# Fitting a helical minibinder to an LpdD-like protein

How can a pair of helices grip a surface built largely from strands? The site offers aromatic rings, branched hydrocarbon side chains, small hydroxyl groups and a few charges. A binder has to shield the greasy parts from water, accommodate the polar ones and keep its own fold while doing so.

The target is an LpdD-like chaperone-like domain-containing protein from Eubacteriales, possibly just one domain of it: MKNFYIEEGEGKHKVFLWAVATGDGILVNILGGEKPHLGAVVVSLPRPGLADPSVTSCTTSVLPLPGHKDDEAARPVAELLAKVTGQPVSVAVGMHIHEAKKEDIDKLLHNTRVAADRLLKLLDIE

The starting binder has 63 residues: MKFNNIDFKTEKGKELKKAMIEMYKMQIKALERLLKKVDDEELKAIIRKSIRASKKAVKDLKS

A model of the two together, with the target as the first chain:
């Protein structure tokens, strides 16, 4: 079991990602803003594609909270990791900025994607 | 539980540890709720593994 921790961005747009690779699955947690606030949990299972079994696809389940953008962050991360690693992935996202503007949301999504890409690089060299 | 770039003995590390524990606890509750909504048995099995892994993470962080 291996543990990974990544910080990306600065100020109120800073994202904290930590992950546990268990050998048969990956657990990912993502915080942004000021304190833990669960906005979404996503679970993705990699599967052979229905249209083309040689292409990896995902079965994904999402639990969003109303009015939050955390499922927009969590789902792409879960599906990316599941498709690339071939492992089941669970992603919990809690990102909170008081009275967030579009620019704040875009910066958080960008920082989240960069953190996920960095995690993939760390997983690949392990 | 060890993270290569975290020292849980520092003040920052202790605050991060608390945040991690709280996030895992909230994740467990959300996964248990999701388990009740899902009918796909293979997906259910993955959710159950995630719950067990999250519970182990809380125990390891508290020890």
């Amino acid at each position: 079991m291996k543990n990974f921790y990544i910080e990306e961005g600065e100020g109120k747009h800073k994202v904290f990602l930590w992950a546990v690779a268990t050998g048969d699955g990956i657990l990912v947690n993502i915080l942004g803003g000021e304190k833990p606030h669960l906005g979404a949990v996503v679970v993705s299972l990699p599967r052979p594609g229905l249209a083309d079994p040689s292409v990896t696809s995902c079965t994904t389940s999402v639990l969003p909270l109303p009015g939050h953008k955390d499922d927009e962050a969590a789902r792409p991360v879960a599906e990316l990791l599941a498709k690339v690693t071939g492992q089941p992935v669970s992603v919990a996202v809690g990102m909170h900025i008081h009275e967030a503007k579009k620019e704040d949301i875009d910066k958080l999504l960008h920082n989240t994607r960069v953190a996920a890409d960095r995690l993939l690089k760390l997983l690949d060299i392990e | 539980m060890k993270f290569n770039n975290i020292d849980f003995k520092t003040e920052k590390g202790k605050e991060l540890k608390k945040a991690m524990i709280e996030m895992y606890k909230m994740q467990i509750k959300a996964l248990e709720r999701l388990l009740k909504k899902v009918d796909d048995e293979e997906l259910k099995a993955i959710i159950r593994k995630s719950i067990r892994a999250s519970k182990k993470a809380v125990k390891d962080l508290k020890s």

All structures and binding outcomes here are computed, not measured. Each step alters the best design so far and is compared with it. Replacements are always in the binder, and target residues are identified as the target's.

## Helix 1 and the target's aromatic patch

Q: Step 1 changes K to R at position 12. Is predicted binding tighter, looser or the same?

A: About the same, so K12 stays. In helix 1, both side chains form a salt bridge with the target's E7. Arginine also lies close to the target's K14, a like charge. With the ion pair preserved, the larger charged group seems to offer no net advantage.

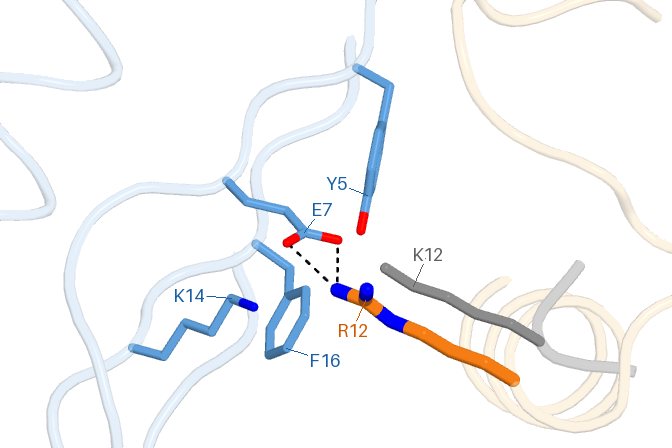
K to R at position 12 near the target's Y5, E7, K14 and F16, with the old side chain gray, the new one orange and target residues blue. In every panel, a dashed line is a polar contact in that particular model; the text follows the consensus of the predictions, so the two can differ.

Q: Step 2 changes L to W at position 16. Is the variant expected to gain or lose affinity?

A: It loses predicted affinity and is set aside. L16 in helix 1 rests against the target's Y5. With tryptophan, the binder cannot be placed reliably. The double ring may be too bulky for the space, though no trustworthy structure confirms this.

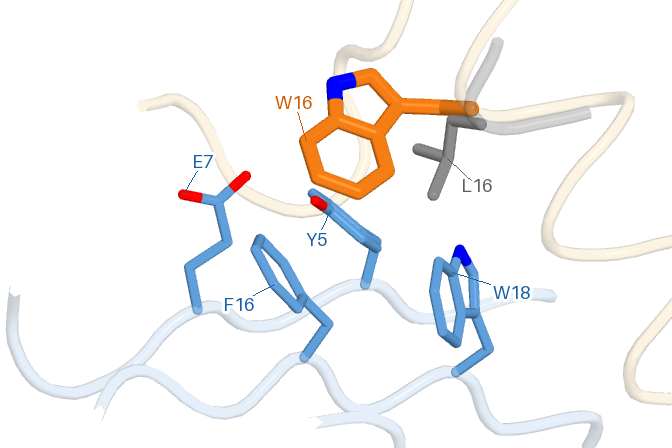
L to W at position 16 beside the target's Y5, E7, F16 and W18.

Q: Step 3 changes Y to T at position 24. Does that weaken or strengthen modelled binding?

A: It weakens it, and Y24 remains. This helix 1 ring lies across the target's W18, L27 and N29. The threonine variant's position is uncertain, but such a short side chain probably cannot cover the same surface.

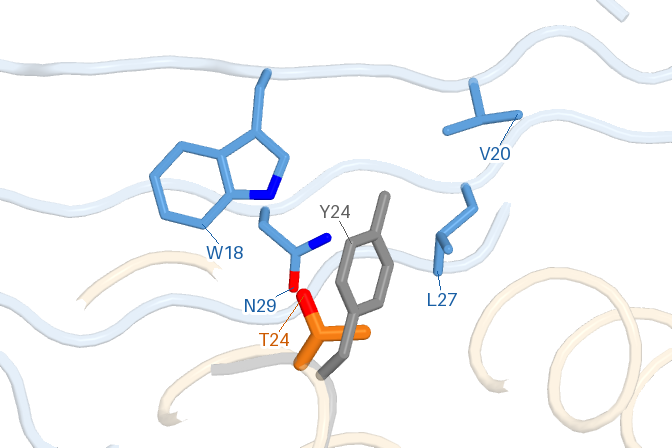
Y to T at position 24 among the target's W18, V20, L27 and N29.

## Around the turn and into helix 2

Q: Step 4 changes D to H at position 40 and L to Y at position 43. Is this predicted to be a better binder than the best design so far?

A: No, it is predicted to be poorer, and both replacements are dropped. D40, in the loop between the helices, only grazes the target's R47, while L43 in helix 2 meets the target's V43. The variant has no dependable placement. Losing an acid near arginine could hurt, as could adding a rigid ring, but the two effects cannot be separated.

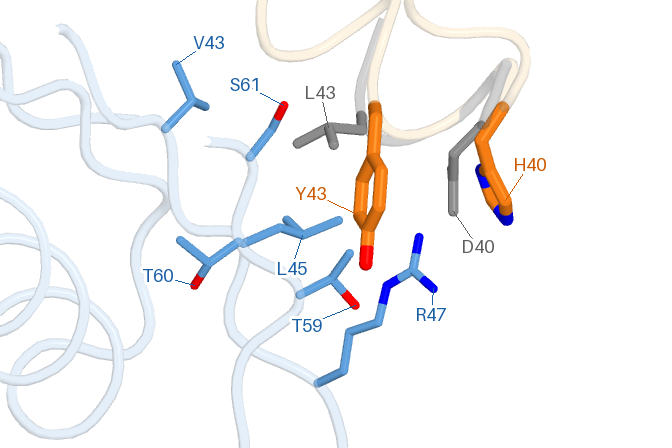
D to H at position 40 and L to Y at position 43 near the target's V43, L45, R47 and T59, with the variant laid onto the earlier design's pose.

Q: Step 5 changes S to P at position 50. What is the verdict on predicted binding?

A: Unfavourable; it goes down, so S50 is kept. The serine sits within helix 2, just brushing the target's L27 and S90. Proline lacks the backbone NH needed for helical hydrogen bonding, so a distorted helix may explain both the loss and the variant's uncertain placement.

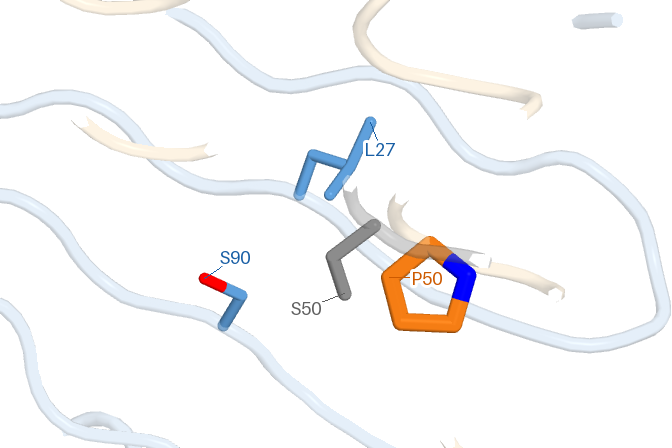
S to P at position 50 near the target's L27 and S90.

Q: Step 6 changes L to A at position 34. Does it reduce predicted binding?

A: No, predicted binding holds, though with some doubt, and L34 stays. Leucine, late in helix 1, touches the target's L63. The alanine variant cannot be positioned with confidence, so the tie is weak evidence that this hydrophobic contact is dispensable.

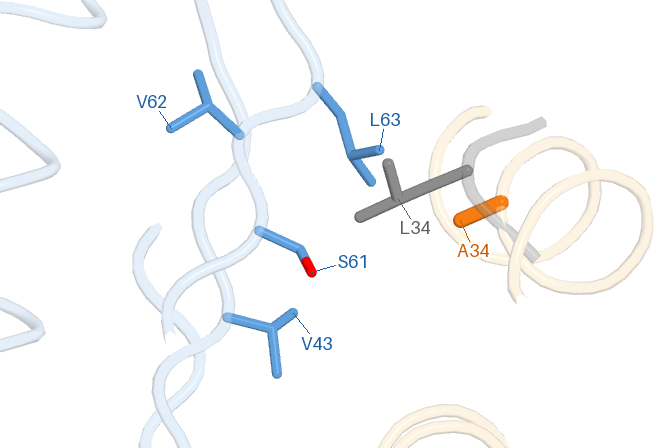
L to A at position 34 near the target's V43, S61, V62 and L63.

Q: Step 7 changes V to A at position 38. Tighter, looser or the same in the model?

A: About the same, and V38 is retained. This residue in the connecting loop hardly reaches the target's S61, and alanine makes no consistent contact. Nearby, the binder's L43 picks up the target's L45, while its Y24 loses the target's L27. There seems to be little direct contact to sacrifice at position 38.

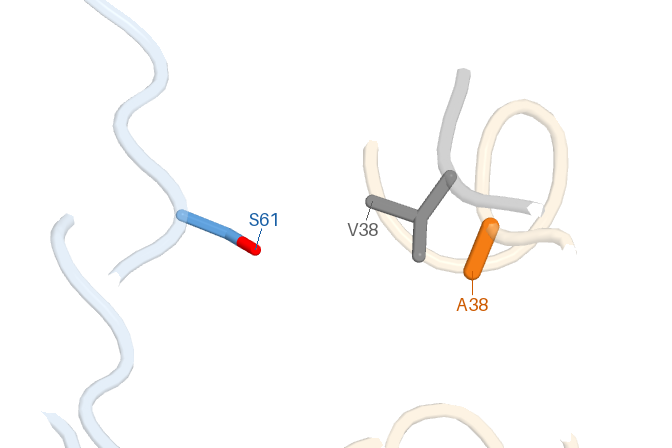
V to A at position 38 near the target's S61.

## The two helices across the strands

Q: Step 8 changes Q to M at position 27. Does modelled affinity rise or fall?

A: It rises greatly, and this becomes the best design so far. Q27 in helix 1 hydrogen-bonds to the target's S90 and touches its A92. Methionine lies against both and also reaches the target's L27. Meanwhile, the binder's S50 takes up a hydrogen bond to the target's S90, although the binder's M23 loses the target's L31. A flexible nonpolar chain probably suits this mostly greasy spot better than an amide, especially when the target's hydroxyl still finds a partner.

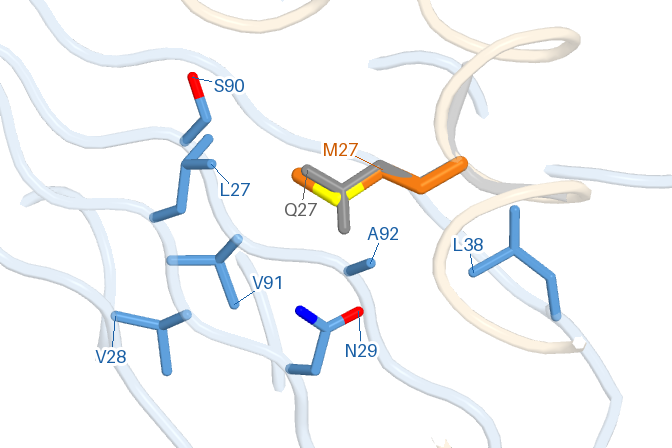
Q to M at position 27 among the target's L27, N29, S90 and A92.

Q: Step 9 changes A to L at position 53. Is it expected to weaken or strengthen binding?

A: It strengthens predicted binding and joins M27 in the best design so far. Alanine in helix 2 scarcely reaches the target's T22 and L27, whereas leucine settles against that threonine. The binder's K49 also gains hydrogen bonds to the target's T22 and the backbone of its D24, and the binder's I46 meets the target's V43. The longer side chain appears to fill spare room and help seat the helix.

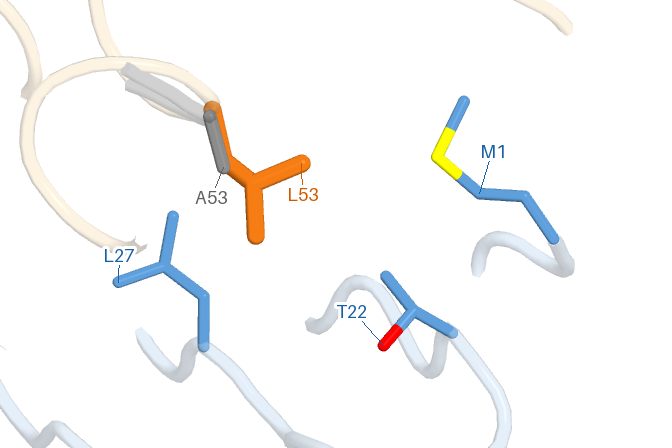
A to L at position 53 near the target's M1, T22 and L27.

Q: Step 10 changes R to I at position 33. Does the model rate this a better binder?

A: No, the two are predicted to be on par, and R33 stays. Either side chain extends from helix 1 to the target's L63. Arginine's hydrocarbon stem may already supply what isoleucine offers there.

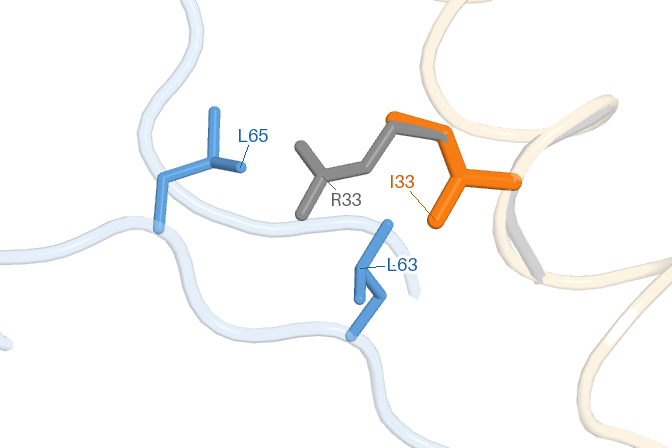
R to I at position 33 beside the target's L63 and L65.

Q: Step 11 changes S to N at position 54. What verdict does the model give for binding?

A: Very unfavourable; predicted binding falls sharply, so S54 is kept. This helix 2 serine only skims the target's L27, and the asparagine variant has no reliable placement. So faint a contact does not explain the loss. One possibility is that the space is too tight for a larger polar group.

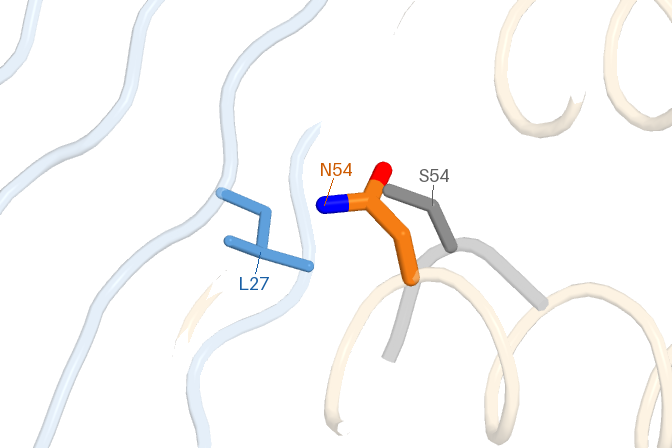
S to N at position 54 near the target's L27.

Q: Step 12 changes E to D at position 42. Is binding expected to be reduced?

A: No, it holds in the model, and E42 remains. Early in helix 2, glutamate leans on the target's L45 and forms a salt bridge with its R47. The shorter aspartate loses the bridge and only grazes the leucine, while the binder's K56 gains contact with the target's M1. The ion pair may be worth little, as is common where water competes for charges.

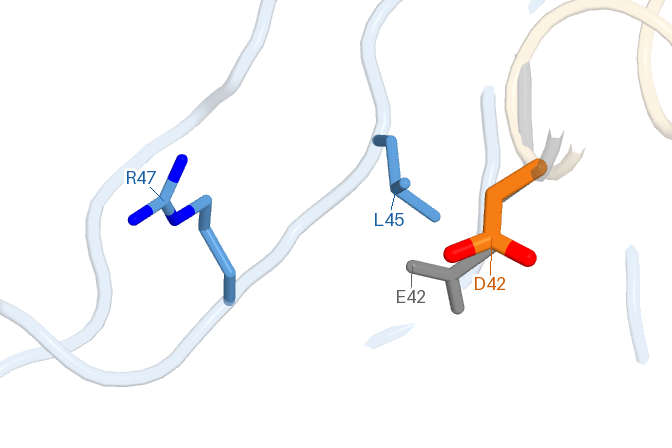
E to D at position 42 near the target's L45 and R47.

## Helix 1 from end to end

Q: Step 13 changes Y to A at position 24. Is the modelled complex tighter, looser or the same?

A: Much looser, so Y24 stays. In the current design, tyrosine hydrogen-bonds to the target's W18 and lies against that residue and the target's N29. Alanine keeps only a nonpolar contact with the tryptophan. The binder's M20 and M23 lose the target's Y5 and W18, respectively, and a backbone hydrogen bond from the binder's K2 disappears. New contacts elsewhere do not compensate. Together with step 3, this suggests that the large ring anchors its neighbours.

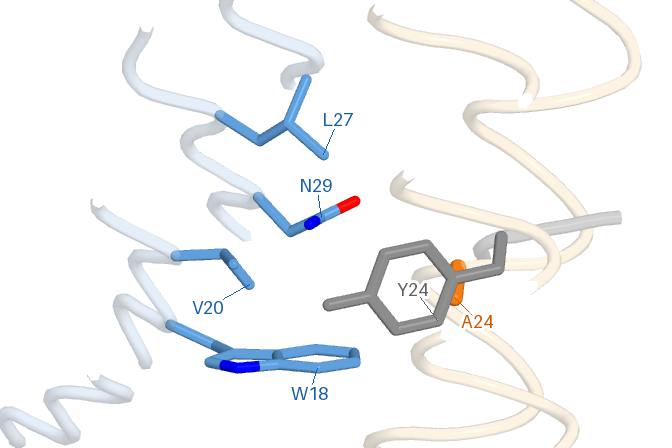
Y to A at position 24 among the target's W18, V20, L27 and N29.

Q: Step 14 changes L to F at position 16. Is affinity predicted to be gained or lost?

A: Much is lost in the prediction, and L16 is retained. Phenylalanine keeps leucine's contact with the target's Y5 and adds the target's F16 and W18. However, the binder's K2 and N5 lose their hydrogen bonds to the target's N3 and Y5, and the binder's M20 also leaves that tyrosine. The ring seems to win contacts by displacing its neighbours, which would fit the result with tryptophan in step 2.

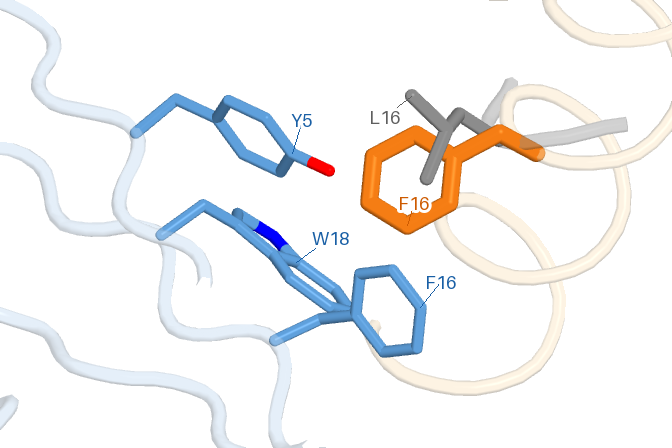
L to F at position 16 beside the target's Y5, F16 and W18.

Q: Step 15 changes L to T at position 34 and E to D at position 42. Does the pair weaken or strengthen computed binding?

A: It weakens it greatly, and neither replacement is kept. The binder's L34 covers the target's S61 and L63, and its E42 meets the target's L45 and R47. The variant's placement is unreliable. Since D42 alone is neutral, suspicion falls on T34 or the combination. Alanine at position 34 gives an uncertain tie in step 6, so threonine's polarity or poor fit in a helix may matter more than its size.

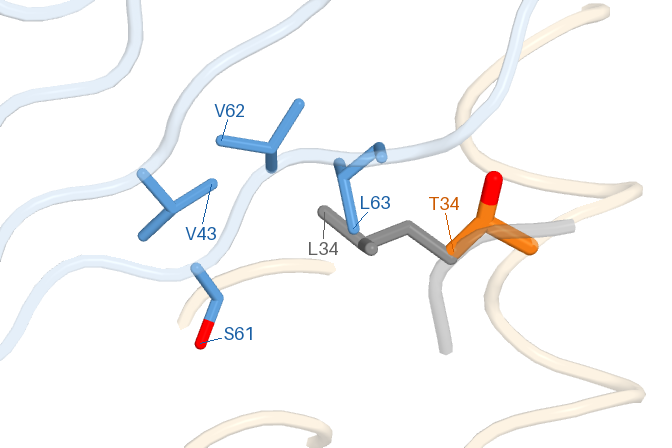
L to T at position 34 near the target's V43, S61, V62 and L63.

Q: Step 16 changes M to V at position 23 and M to A at position 26. Is the result expected to be a better binder?

A: No, it is predicted to be far poorer, so both methionines stay. V23 keeps the target's W18 and N29 and adds its L31, but gives up its L38, A92 and V93. A26 keeps the target's L38 but loses its H37. The shorter side chains probably leave this stretch of helix 1 underfilled, though neither can be blamed alone.

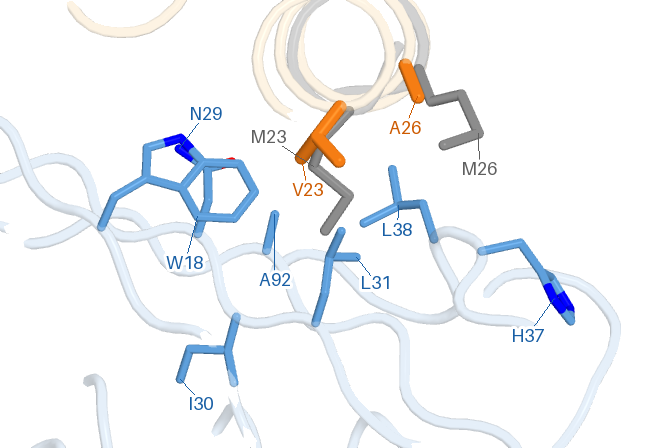
M to V at position 23 and M to A at position 26 near the target's W18, N29, H37, L38 and A92.

## The N-terminal loop and the helix faces

Q: Step 17 changes M to R at position 1. How does it fare for predicted binding?

A: Very unfavourably; it drops steeply, and M1 is kept. Methionine makes only a glancing contact with the target's N3, and arginine finds no stable partner. The larger change lies along the binder's N-terminal loop: K2 and N5 lose their hydrogen bonds, and F3 loses the target's F4. The loop appears to lose its hold on the target's first strand, although the contacts do not show why.

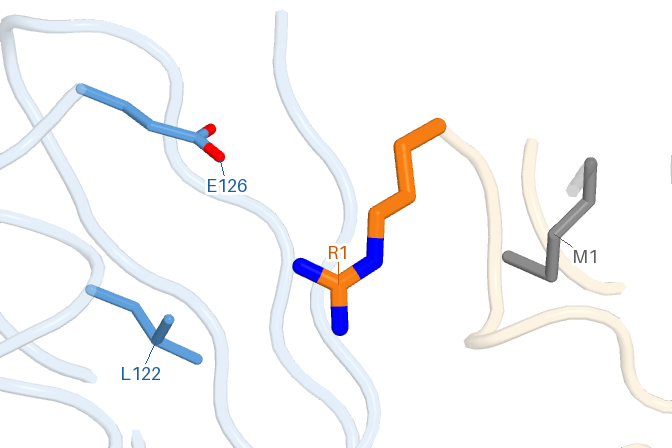
M to R at position 1 with the target's L122 and E126, the old binder laid onto the new pose.

Q: Step 18 changes L to M at position 43 and I to V at position 46. Does this reduce modelled binding?

A: No, it increases it, and the variant becomes the best design so far. In helix 2, L43 at this stage touches the target's T59, whereas methionine spans the target's V43, T59 and S61. V46 retains isoleucine's contacts with the target's V43 and P88 but gives up its L45. A longer, flexible chain beside a trimmed one may fit this surface better, but the credit belongs to the pair.

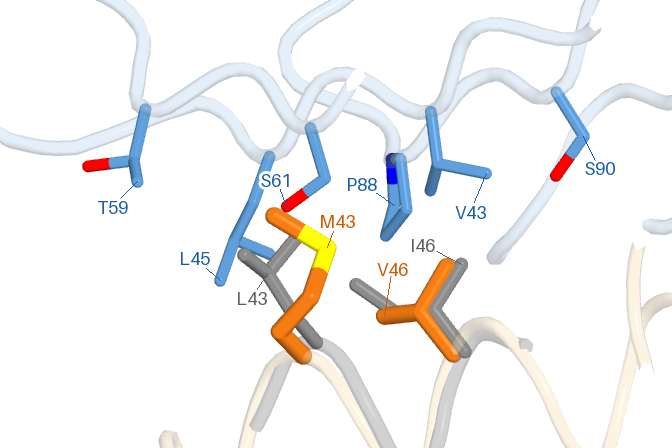
L to M at position 43 and I to V at position 46 near the target's V43, L45, T59, S61 and P88.

Q: Step 19 changes M to L at position 20 and M to Q at position 27. Tighter, looser or the same, as predicted?

A: Much looser, and both replacements are dropped. The binder's M20 lies against the target's Y5 and W18, and its M27 against the target's L27, S90 and A92. The variant cannot be placed with confidence. Restoring glutamine reverses step 8 and plausibly contributes, but the effect of L20 alone is unknown.

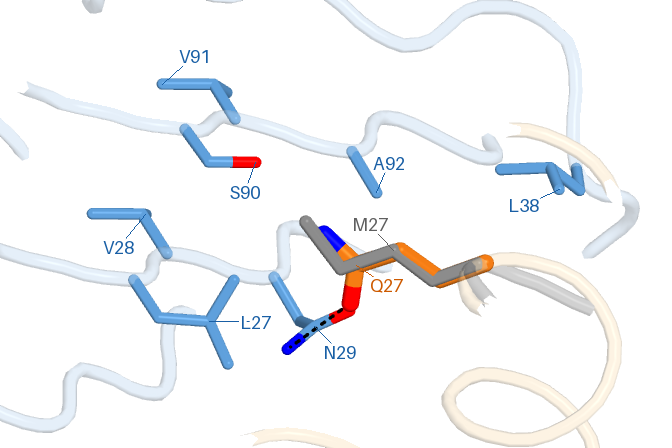
M to Q at position 27 among the target's L27, N29, S90 and A92.

## The whole interface

The best design overall comes from step 18. It carries Q to M at position 27, A to L at position 53, L to M at position 43 and I to V at position 46. It is predicted to bind far better than the start, with a confidently modelled interface.

Its sequence is: MKFNNIDFKTEKGKELKKAMIEMYKMMIKALERLLKKVDDEEMKAVIRKSIRLSKKAVKDLKS

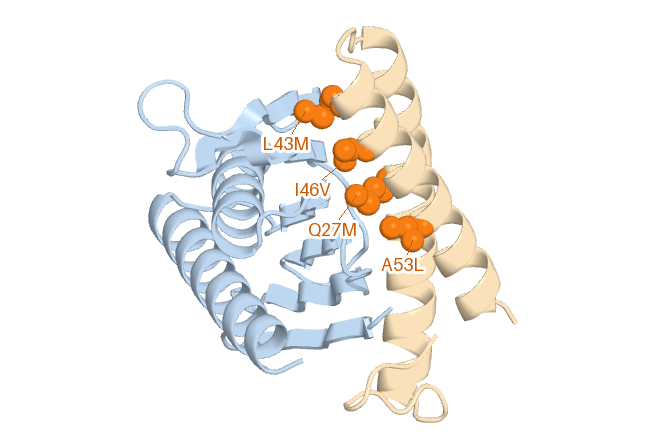
The whole final complex, with the target pale blue, the binder pale orange and side chains that differ from the start as orange spheres.

For this target, the predictions favour well-fitted nonpolar side chains across the strands. Methionine at binder position 27 covers the target's L27, S90 and A92, with the binder's S50 supplying a hydrogen bond. Leucine at position 53 reaches the target's T22, and M43 with V46 suits the surface around the target's V43.

At the target's Y5 and W18, the predictions favour the binder's L16 and the large ring of its Y24, with M20 alongside. They also favour keeping the long binder side chains M23 and M26 as a pair, and an N-terminal loop that hydrogen-bonds to the target's first strand. The charged positions 12, 33 and 42 tolerate the single replacements tried, without predicted gain.

The replacements to avoid, by these predictions, are aromatic rings at binder position 16, small side chains at 24, proline at 50, asparagine at 54 and arginine at 1. The pairs H40 with Y43, T34 with D42, and L20 with Q27 are also disfavoured. Above all, the predictions favour added contact that leaves the neighbouring interactions in place.